Substitutions in a nanobody against a Campylobacter nucleotidyl transferase domain

The starting design is a nanobody facing a polymerase nucleotidyl transferase domain-containing protein from Campylobacter, of which the target sequence may be a single domain. Every structure and binding outcome described here is computed, and none is measured.

Target: MLGVTKLGLFGSYAKGKEDAFSDIDIVIETDAKKMVKSLGNPFLVVTFLDDFRKSVSDKFGVLVDICDTTSMSAQIKEELVKGAIYV

Starting nanobody: QVKLQQSGGGLVQPGGSLRLSCAASESDFLILGMGWYRQAPGNQRELVATIYAIGKIKYADSVKGRFTISRDNAKNTVYLQMNNLEPGDTAVYYCNLDTISRPLQLDEYWGQGTQVTVSS

Folding the sequences together gives this model.
Amino acid sequence: MLGVTKLGLFGSYAKGKEDAFSDIDIVIETDAKKMVKSLGNPFLVVTFLDDFRKSVSDKFGVLVDICDTTSMSAQIKEELVKGAIYV
Amino acid sequence: QVKLQQSGGGLVQPGGSLRLSCAASESDFLILGMGWYRQAPGNQRELVATIYAIGKIKYADSVKGRFTISRDNAKNTVYLQMNNLEPGDTAVYYCNLDTISRPLQLDEYWGQGTQVTVSS
């Protein structure tokens, strides 16, 4: 419905290397048409993702990254989000 | 819907020990954090201990050195080992769970609560 078609976690969380400097690294895949339709325009899609990133960061007191891999080749995904755990 | 199953608790003398458990049902989510809160009569619910998926652990000052939080990721279970219990630890203890799920949703869940009573 929102247009986020895959959701996962990667990086130190996925590798079990949690420490004081660990980030929460979120990986997504999206259907850009559905996101724009759901949220109203492309600018609001950017704002929504940034607001979500900030809300998680504030709750847990750590840095949060959101990585959209929709347009990445399988090879690039394997390198950038190796070991991601999806739901 | 996520179900949290709490166990443990009960009546114990001062200086005694109890172990609380909280298991989350299998579901389509990833766990970002699990923890324990407690509420005594007439008080607001307060943090006891939290363990985040990123490894960060927090304790309330009143329980440091006496309580230990731990988790078993294979069972989606969090534990609270409570040693050297004091009458001031008497409260209903609640398990808390933070999750992330599709499409991009942060949710919070609470267990049903379990009574811990420390009385001479």

Residues are numbered sequentially along each chain, without an antibody numbering scheme. In CDR1, the nanobody's Leu30 rests on target Gly8, Leu9, Ile85 and Val87, and Leu32 on target Leu9 and Phe60. In CDR2, Tyr52 meets target Phe60, Ala53 meets target Tyr13, and Ile54 lies against target Ile24 and Val62. CDR3 lays Ile100, Pro103, Leu104 and Leu106 over a hydrophobic surface that includes target Leu2, Leu7, Phe48, Phe52 and Val56. Salt bridges join the nanobody's Asp98 and Glu108 to target Lys59, and its framework Arg71 to target Glu18.

Each mutant is built on and compared with the best design so far, called the incumbent. All substitutions are in the nanobody.

1. Gly33Ile + Asp98Tyr. Gly33 in CDR1 only grazes target Phe60, while Asp98 in CDR3 touches Phe60 and forms a salt bridge with target Lys59. Predicted binding is about the same, and the starting design stays. Ile33 now contacts Phe60 and Tyr98 lies against both target residues, but the salt bridges from positions 98 and 108 disappear. Gains and losses may cancel.

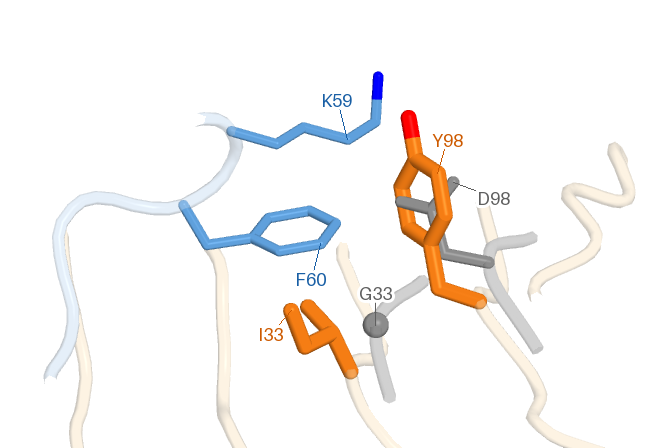
Gly33Ile + Asp98Tyr beside target Lys59 and Phe60, with old side chains gray, new ones orange and target residues blue. Only one of the repeated predictions is pictured each time, with dashes for its possible hydrogen bonds; the text counts only contacts that most of the models share.

2. Ile54Asn. This CDR2 isoleucine touches target Ile24 and Val62 and makes a backbone-to-backbone hydrogen bond with target Asp19. The modelled interaction gets stronger, and the mutant becomes the incumbent. Asn54 hydrogen-bonds to the backbone of target Ser22 and nestles against Ser22, Asp23 and Ile24. The nanobody's Lys56 and Lys58 also gain hydrogen bonds to the backbone of target Gly61 and Phe60, respectively. An amide probably suits this polar loop better than a hydrocarbon does.

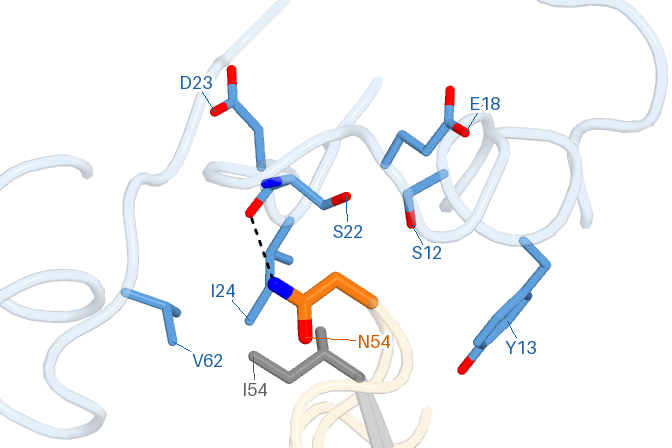
Ile54Asn with target Ser22, Asp23, Ile24 and their neighbors.

3. Asn54Gln. The asparagine contacts target Ser22 through Ile24, with its hydrogen bond to Ser22. Lengthening it leaves predicted affinity essentially unchanged, so Asn54 stays. Gln54 hydrogen-bonds to target Asp25 instead, and the nanobody's Lys56 trades its bond to target Gly61 for a salt bridge with target Asp23. The longer amide seems to find an equivalent arrangement.

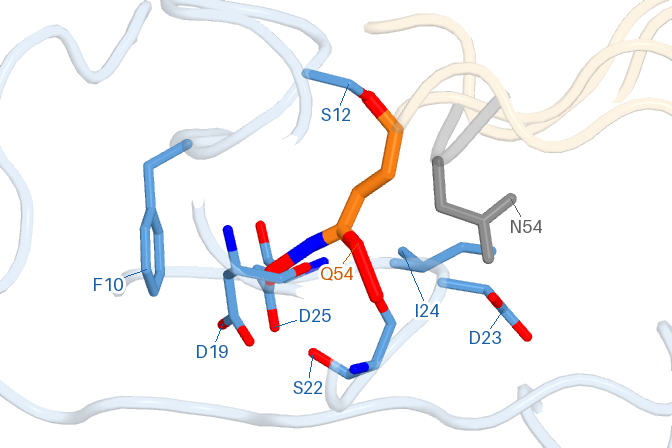
Asn54Gln near target Ser22, Asp23, Ile24 and Asp25.

4. Asp28Trp + Phe29Tyr. Both CDR1 residues make only glancing contact with target Val87. The modelled interface neither improves nor deteriorates appreciably, and the incumbent stands. The new rings also just brush Val87, suggesting that these positions are too peripheral to use extra bulk.

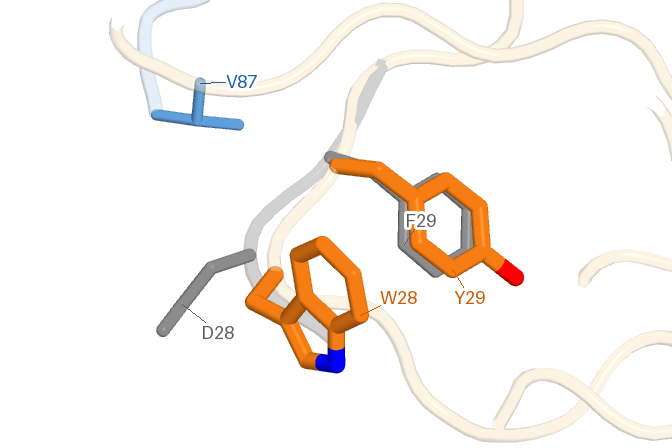
Asp28Trp + Phe29Tyr with target Val87.

5. Leu104Phe. In CDR3, Leu104 sits against target Val4, Phe48 and Phe52. The mutant is predicted to bind more weakly and is dropped. Phe104 keeps those partners and adds target Ile28 and Leu49, while the nanobody's Lys58 loses its hydrogen bond to target Phe60. A rigid ring may fit this site less comfortably, although the contacts alone do not show why.

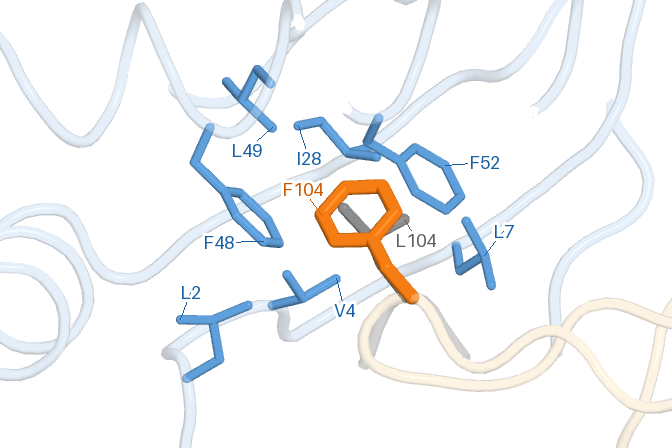
Leu104Phe among target Val4, Ile28, Phe48, Leu49 and Phe52.

6. Gly33Leu. In the incumbent, Gly33 has no consistent contact with the target. The substitution is expected to enhance affinity and is carried forward. Leu33 reaches target Phe60, plausibly covering aromatic surface that glycine leaves open, though a few nearby contacts are lost. Isoleucine also reached Phe60 in mutant 1, but Asp98Tyr came with it, so the two side chains cannot be compared directly.

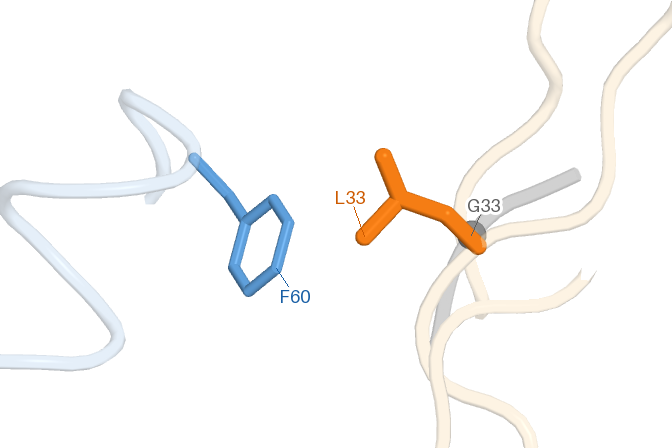
Gly33Leu beside target Phe60.

7. Gly55Tyr + Arg102Leu. Gly55 in CDR2 makes no lasting contact, and Arg102 in CDR3 hydrogen-bonds to the backbone of target Val87. Together the substitutions are predicted to improve binding, and both enter the incumbent. Tyr55 spreads over target Ser12, Gly16, Lys17 and Glu18, while Leu102 lies along the target from Val4 to Leu7. Each buries new surface, and leucine removes a positive charge near target Lys6, but neither can be credited alone.

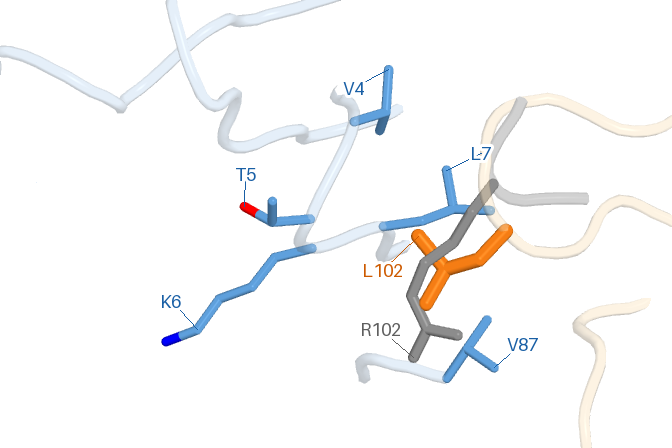
Arg102Leu with target Val4, Thr5, Lys6, Leu7 and Val87.

8. Asn54Val. Asn54 hydrogen-bonds to target Ser22 and touches target Asp23 and Ile24. With valine the modelled interface deteriorates, so asparagine is kept. Val54 merely skims target Ser12, and the nanobody's Tyr52 and Ala53 lose Ile24. Without a polar side chain here, CDR2 appears less well anchored.

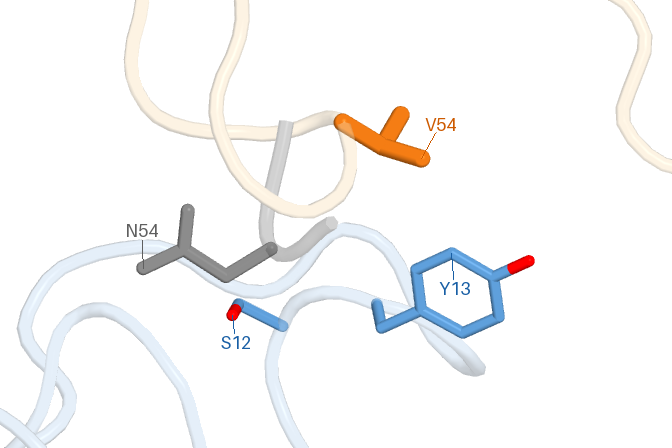
Asn54Val near target Ser12 and Tyr13, with the old binder laid onto the new pose.

9. Ala53Ile. The small CDR2 alanine rests on target Ile24. This mutant is predicted to bind much more weakly and is discarded. Ile53 contacts target Leu9 and Tyr13 instead, while the nanobody's Asn54 loses target Asp23 and Tyr55 loses target Gly16 and Lys17. The bulkier residue probably pushes its neighbors out of place.

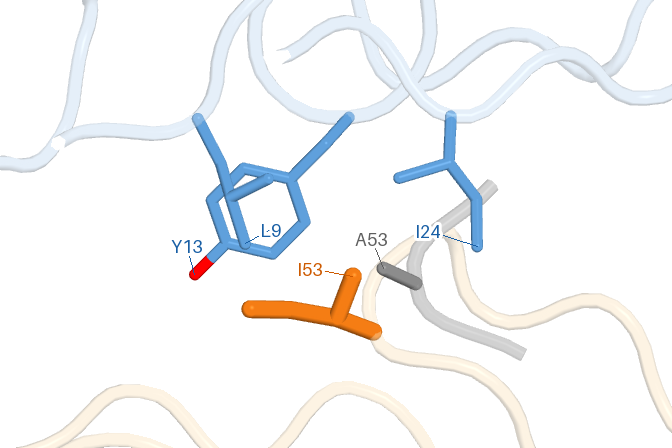
Ala53Ile among target Leu9, Tyr13 and Ile24.

10. Lys56Arg. Lys56 in CDR2 now has only marginal contact with target Gly61. The modelled interaction holds about level, and lysine stays. Arg56 hydrogen-bonds to the Gly61 backbone, but such a bond may do little more than replace one to water.

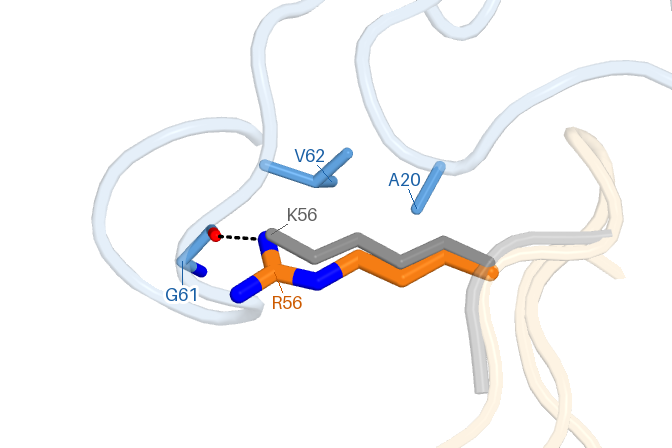
Lys56Arg near target Ala20, Gly61 and Val62.

11. Asp28Ser. Asp28 scarcely reaches target Val87. No real change in affinity is expected, and the incumbent remains. Ser28 is just as remote, so the charge here seems to matter little.

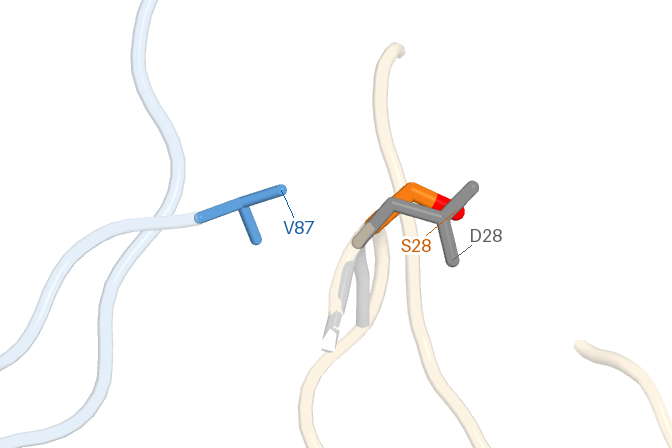
Asp28Ser with target Val87.

12. Ala53Ile + Pro103Asn. Ala53 touches target Ile24, and Pro103 in CDR3 touches target Leu2. The modelled interaction gets far weaker, and neither substitution is kept. Ile53 moves to target Leu9, Asn103 only brushes the target, and the nanobody's Tyr52 loses target Ile24, Val62 and its hydrogen bond to Phe60. Ala53Ile alone gave a large predicted loss, so the effect of Asn103 is unclear.

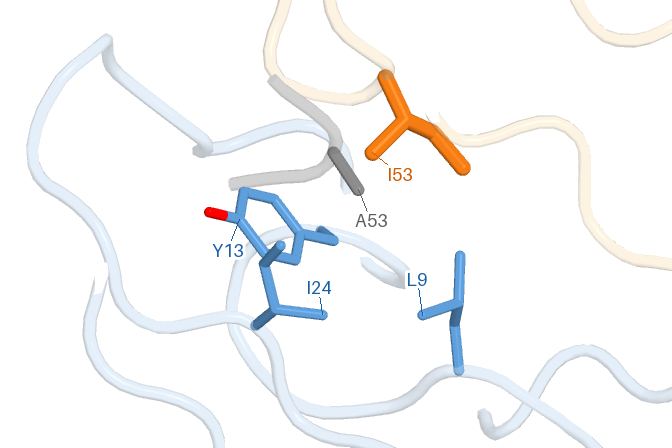
Ala53Ile with target Leu9, Tyr13 and Ile24.

13. Leu104Phe. In the present incumbent, Leu104 contacts target Leu2, Val4, Phe48 and Phe52. The substitution is predicted to impair binding, as it was in mutant 5, and leucine stays. The ring gives up Leu2 and adds target Leu7, Ile28 and Leu49, while the nanobody's Leu102 loses target Thr5. Touching more residues evidently need not mean a better fit.

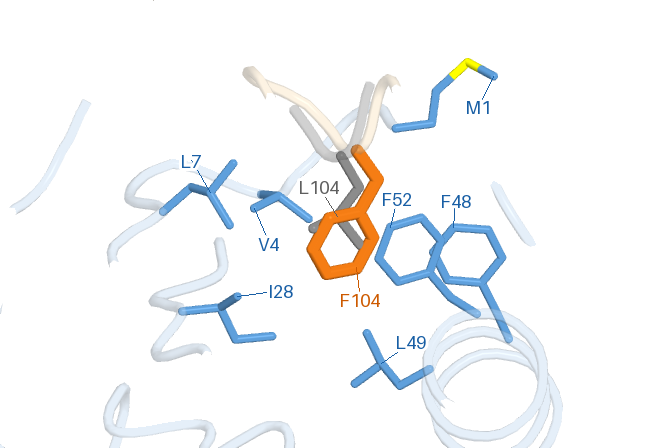
Leu104Phe among target Val4, Leu7, Ile28, Phe48, Leu49 and Phe52.

14. Asn54Thr + Tyr55Gly. Asn54 bonds to target Ser22, and Tyr55 covers target Ser12 and Gly16 through Glu18. The pair is expected to reduce affinity and is set aside. Thr54 hydrogen-bonds to the backbone of target Asp23, but Gly55 has no stable partner, and the nanobody's Tyr52 loses target Ile24 and Phe60. Either substitution could be loosening CDR2.

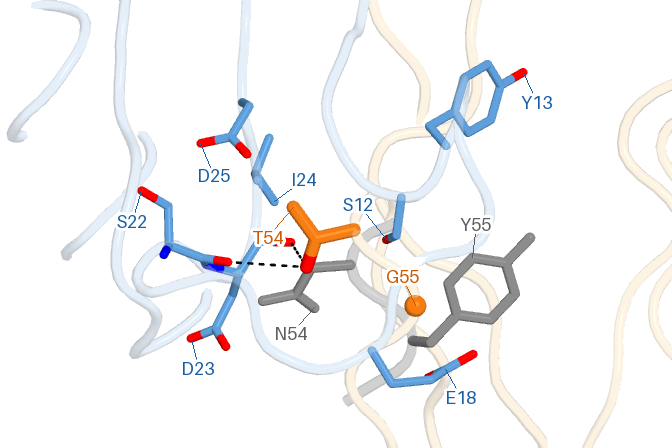
Asn54Thr + Tyr55Gly near target Ser12, Glu18, Ser22, Asp23 and Asp25.

15. Asn54Asp. This puts a similarly sized carboxylate in place of the amide that contacts target Ser22, Asp23 and Ile24. The modelled interface deteriorates, and Asn54 remains. Asp54 keeps only Asp23. Unlike asparagine, its side chain cannot donate a hydrogen bond, and its charge is probably unwelcome beside an acidic loop.

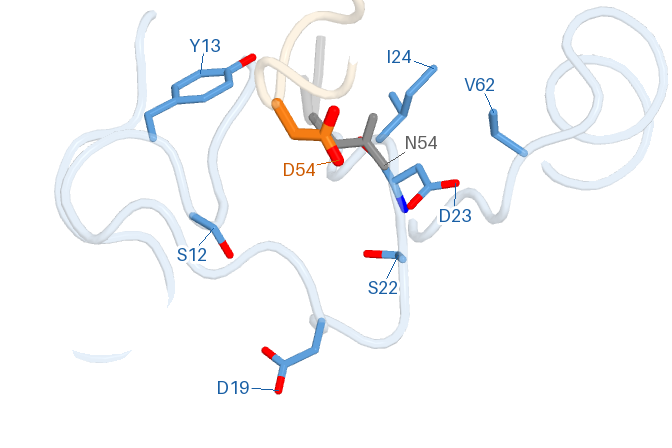
Asn54Asp near target Asp19, Ser22, Asp23 and Ile24.

16. Tyr55Gly + Pro103Asn. Tyr55 lies on target Ser12 and Gly16 through Glu18, and Pro103 on target Leu2. The mutant is predicted to bind far more weakly, leaving the incumbent in place. Neither new residue makes firm contact, and the nanobody's Tyr52 again loses target Phe60. That echo of mutant 14 suggests Tyr55 steadies CDR2, though losing the rigid proline may also contribute.

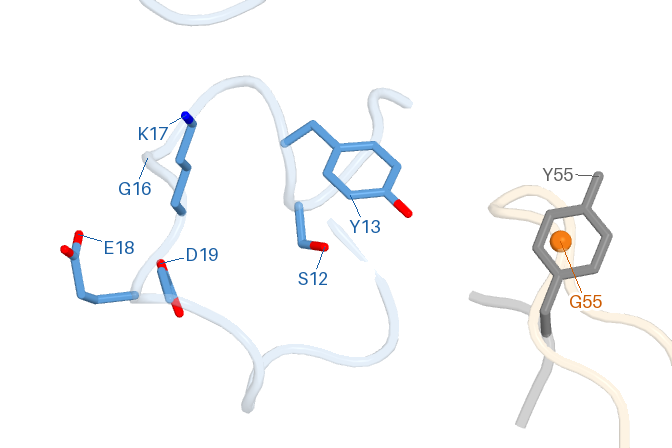
Tyr55Gly with target Ser12, Tyr13 and Gly16 through Asp19.

17. Leu30Met. Leu30 in CDR1 contacts target Gly8, Leu9, Tyr13 and Val87. Predicted binding is much the same, so leucine is retained. Met30 exchanges Gly8 for target Ile85 and keeps the rest, suggesting that either aliphatic shape serves this patch.

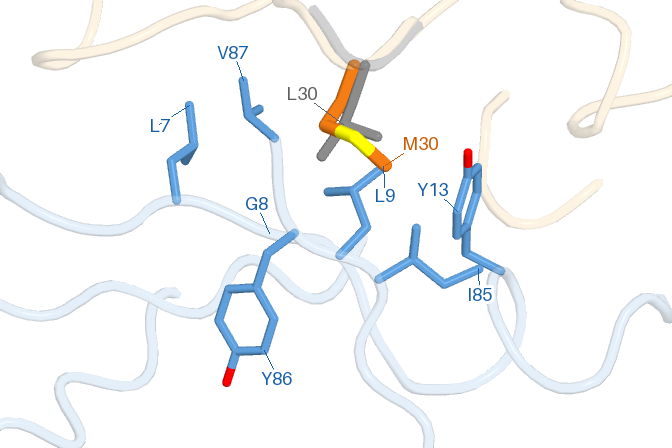
Leu30Met among target Gly8, Leu9, Tyr13, Ile85 and Val87.

18. Ala53Pro + Leu106Tyr. Ala53 sits on target Ile24, and Leu106 in CDR3 on target Phe52 and Val56. The modelled interface deteriorates sharply, and both are rejected. Pro53 keeps Ile24 and adds target Tyr13, but the neighboring Tyr52 and Asn54 lose contacts. Tyr106 leaves Phe52 and hydrogen-bonds to target Ser55 and the Val56 backbone. A distorted CDR2, lost hydrophobic contact, or both could be responsible.

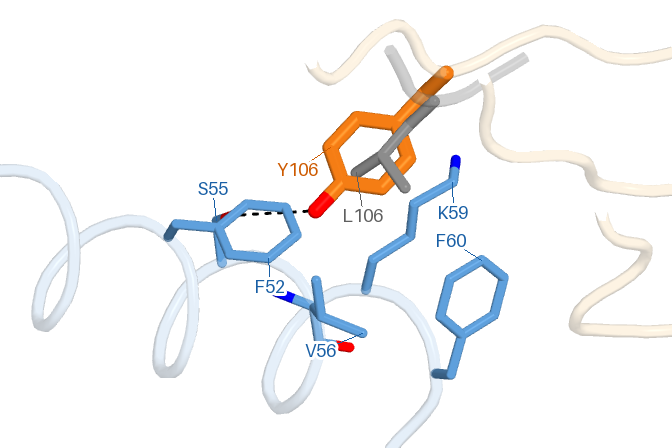
Leu106Tyr with target Phe52, Ser55, Val56, Lys59 and Phe60.

19. Asp98Pro + Leu106Phe. Asp98 touches target Phe60, while Leu106 rests on target Phe52 and Val56. The substitutions are predicted to impair binding and are not kept. Pro98 retains Phe60, but Phe106 shifts to target Lys59 and Phe60. Like tyrosine, it leaves Phe52, hinting that a ring fits poorly here, although proline may also strain CDR3.

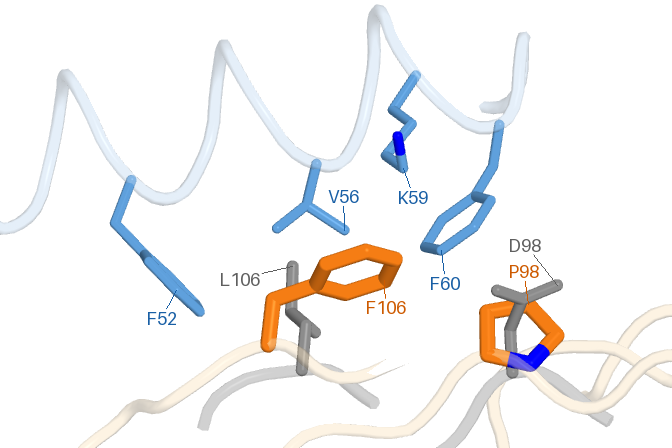
Asp98Pro + Leu106Phe with target Phe52, Val56, Lys59 and Phe60.

The best design overall is mutant 7, which carries Gly33Leu + Ile54Asn + Gly55Tyr + Arg102Leu. It is predicted to bind far more tightly than the starting design, and its interface is modelled with confidence.

Final nanobody: QVKLQQSGGGLVQPGGSLRLSCAASESDFLILLMGWYRQAPGNQRELVATIYANYKIKYADSVKGRFTISRDNAKNTVYLQMNNLEPGDTAVYYCNLDTISLPLQLDEYWGQGTQVTVSS

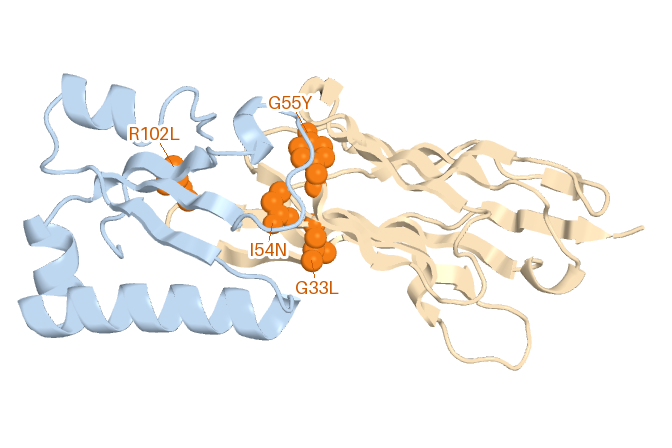
The whole final complex, with the target pale blue, the nanobody pale orange and side chains that differ from the start as orange spheres.

Against this target, the predictions favor aliphatic side chains on the hydrophobic surface. The nanobody's Leu32 and Leu33 cover target Phe60, with Tyr52 also bonding to its backbone, and leucine or methionine at position 30 covers target Leu9, Tyr13 and Val87. In CDR3, Ile100, Leu102, Pro103, Leu104 and Leu106 span the surface from target Leu2 and Leu7 to Phe48, Phe52 and Val56.

At the target's polar loop, the predictions favor a small residue at nanobody position 53, a neutral amide at 54 and tyrosine at 55, although Tyr55 and Leu102 are supported only by combined substitutions. Changes at positions 28, 29 and 56 make little predicted difference.

The models argue against isoleucine at 53, a branched hydrocarbon or negative charge at 54, and phenylalanine at 104. Less certainly, since these came only in pairs, they disfavor glycine at 55, asparagine at 103 and aromatic rings at 106.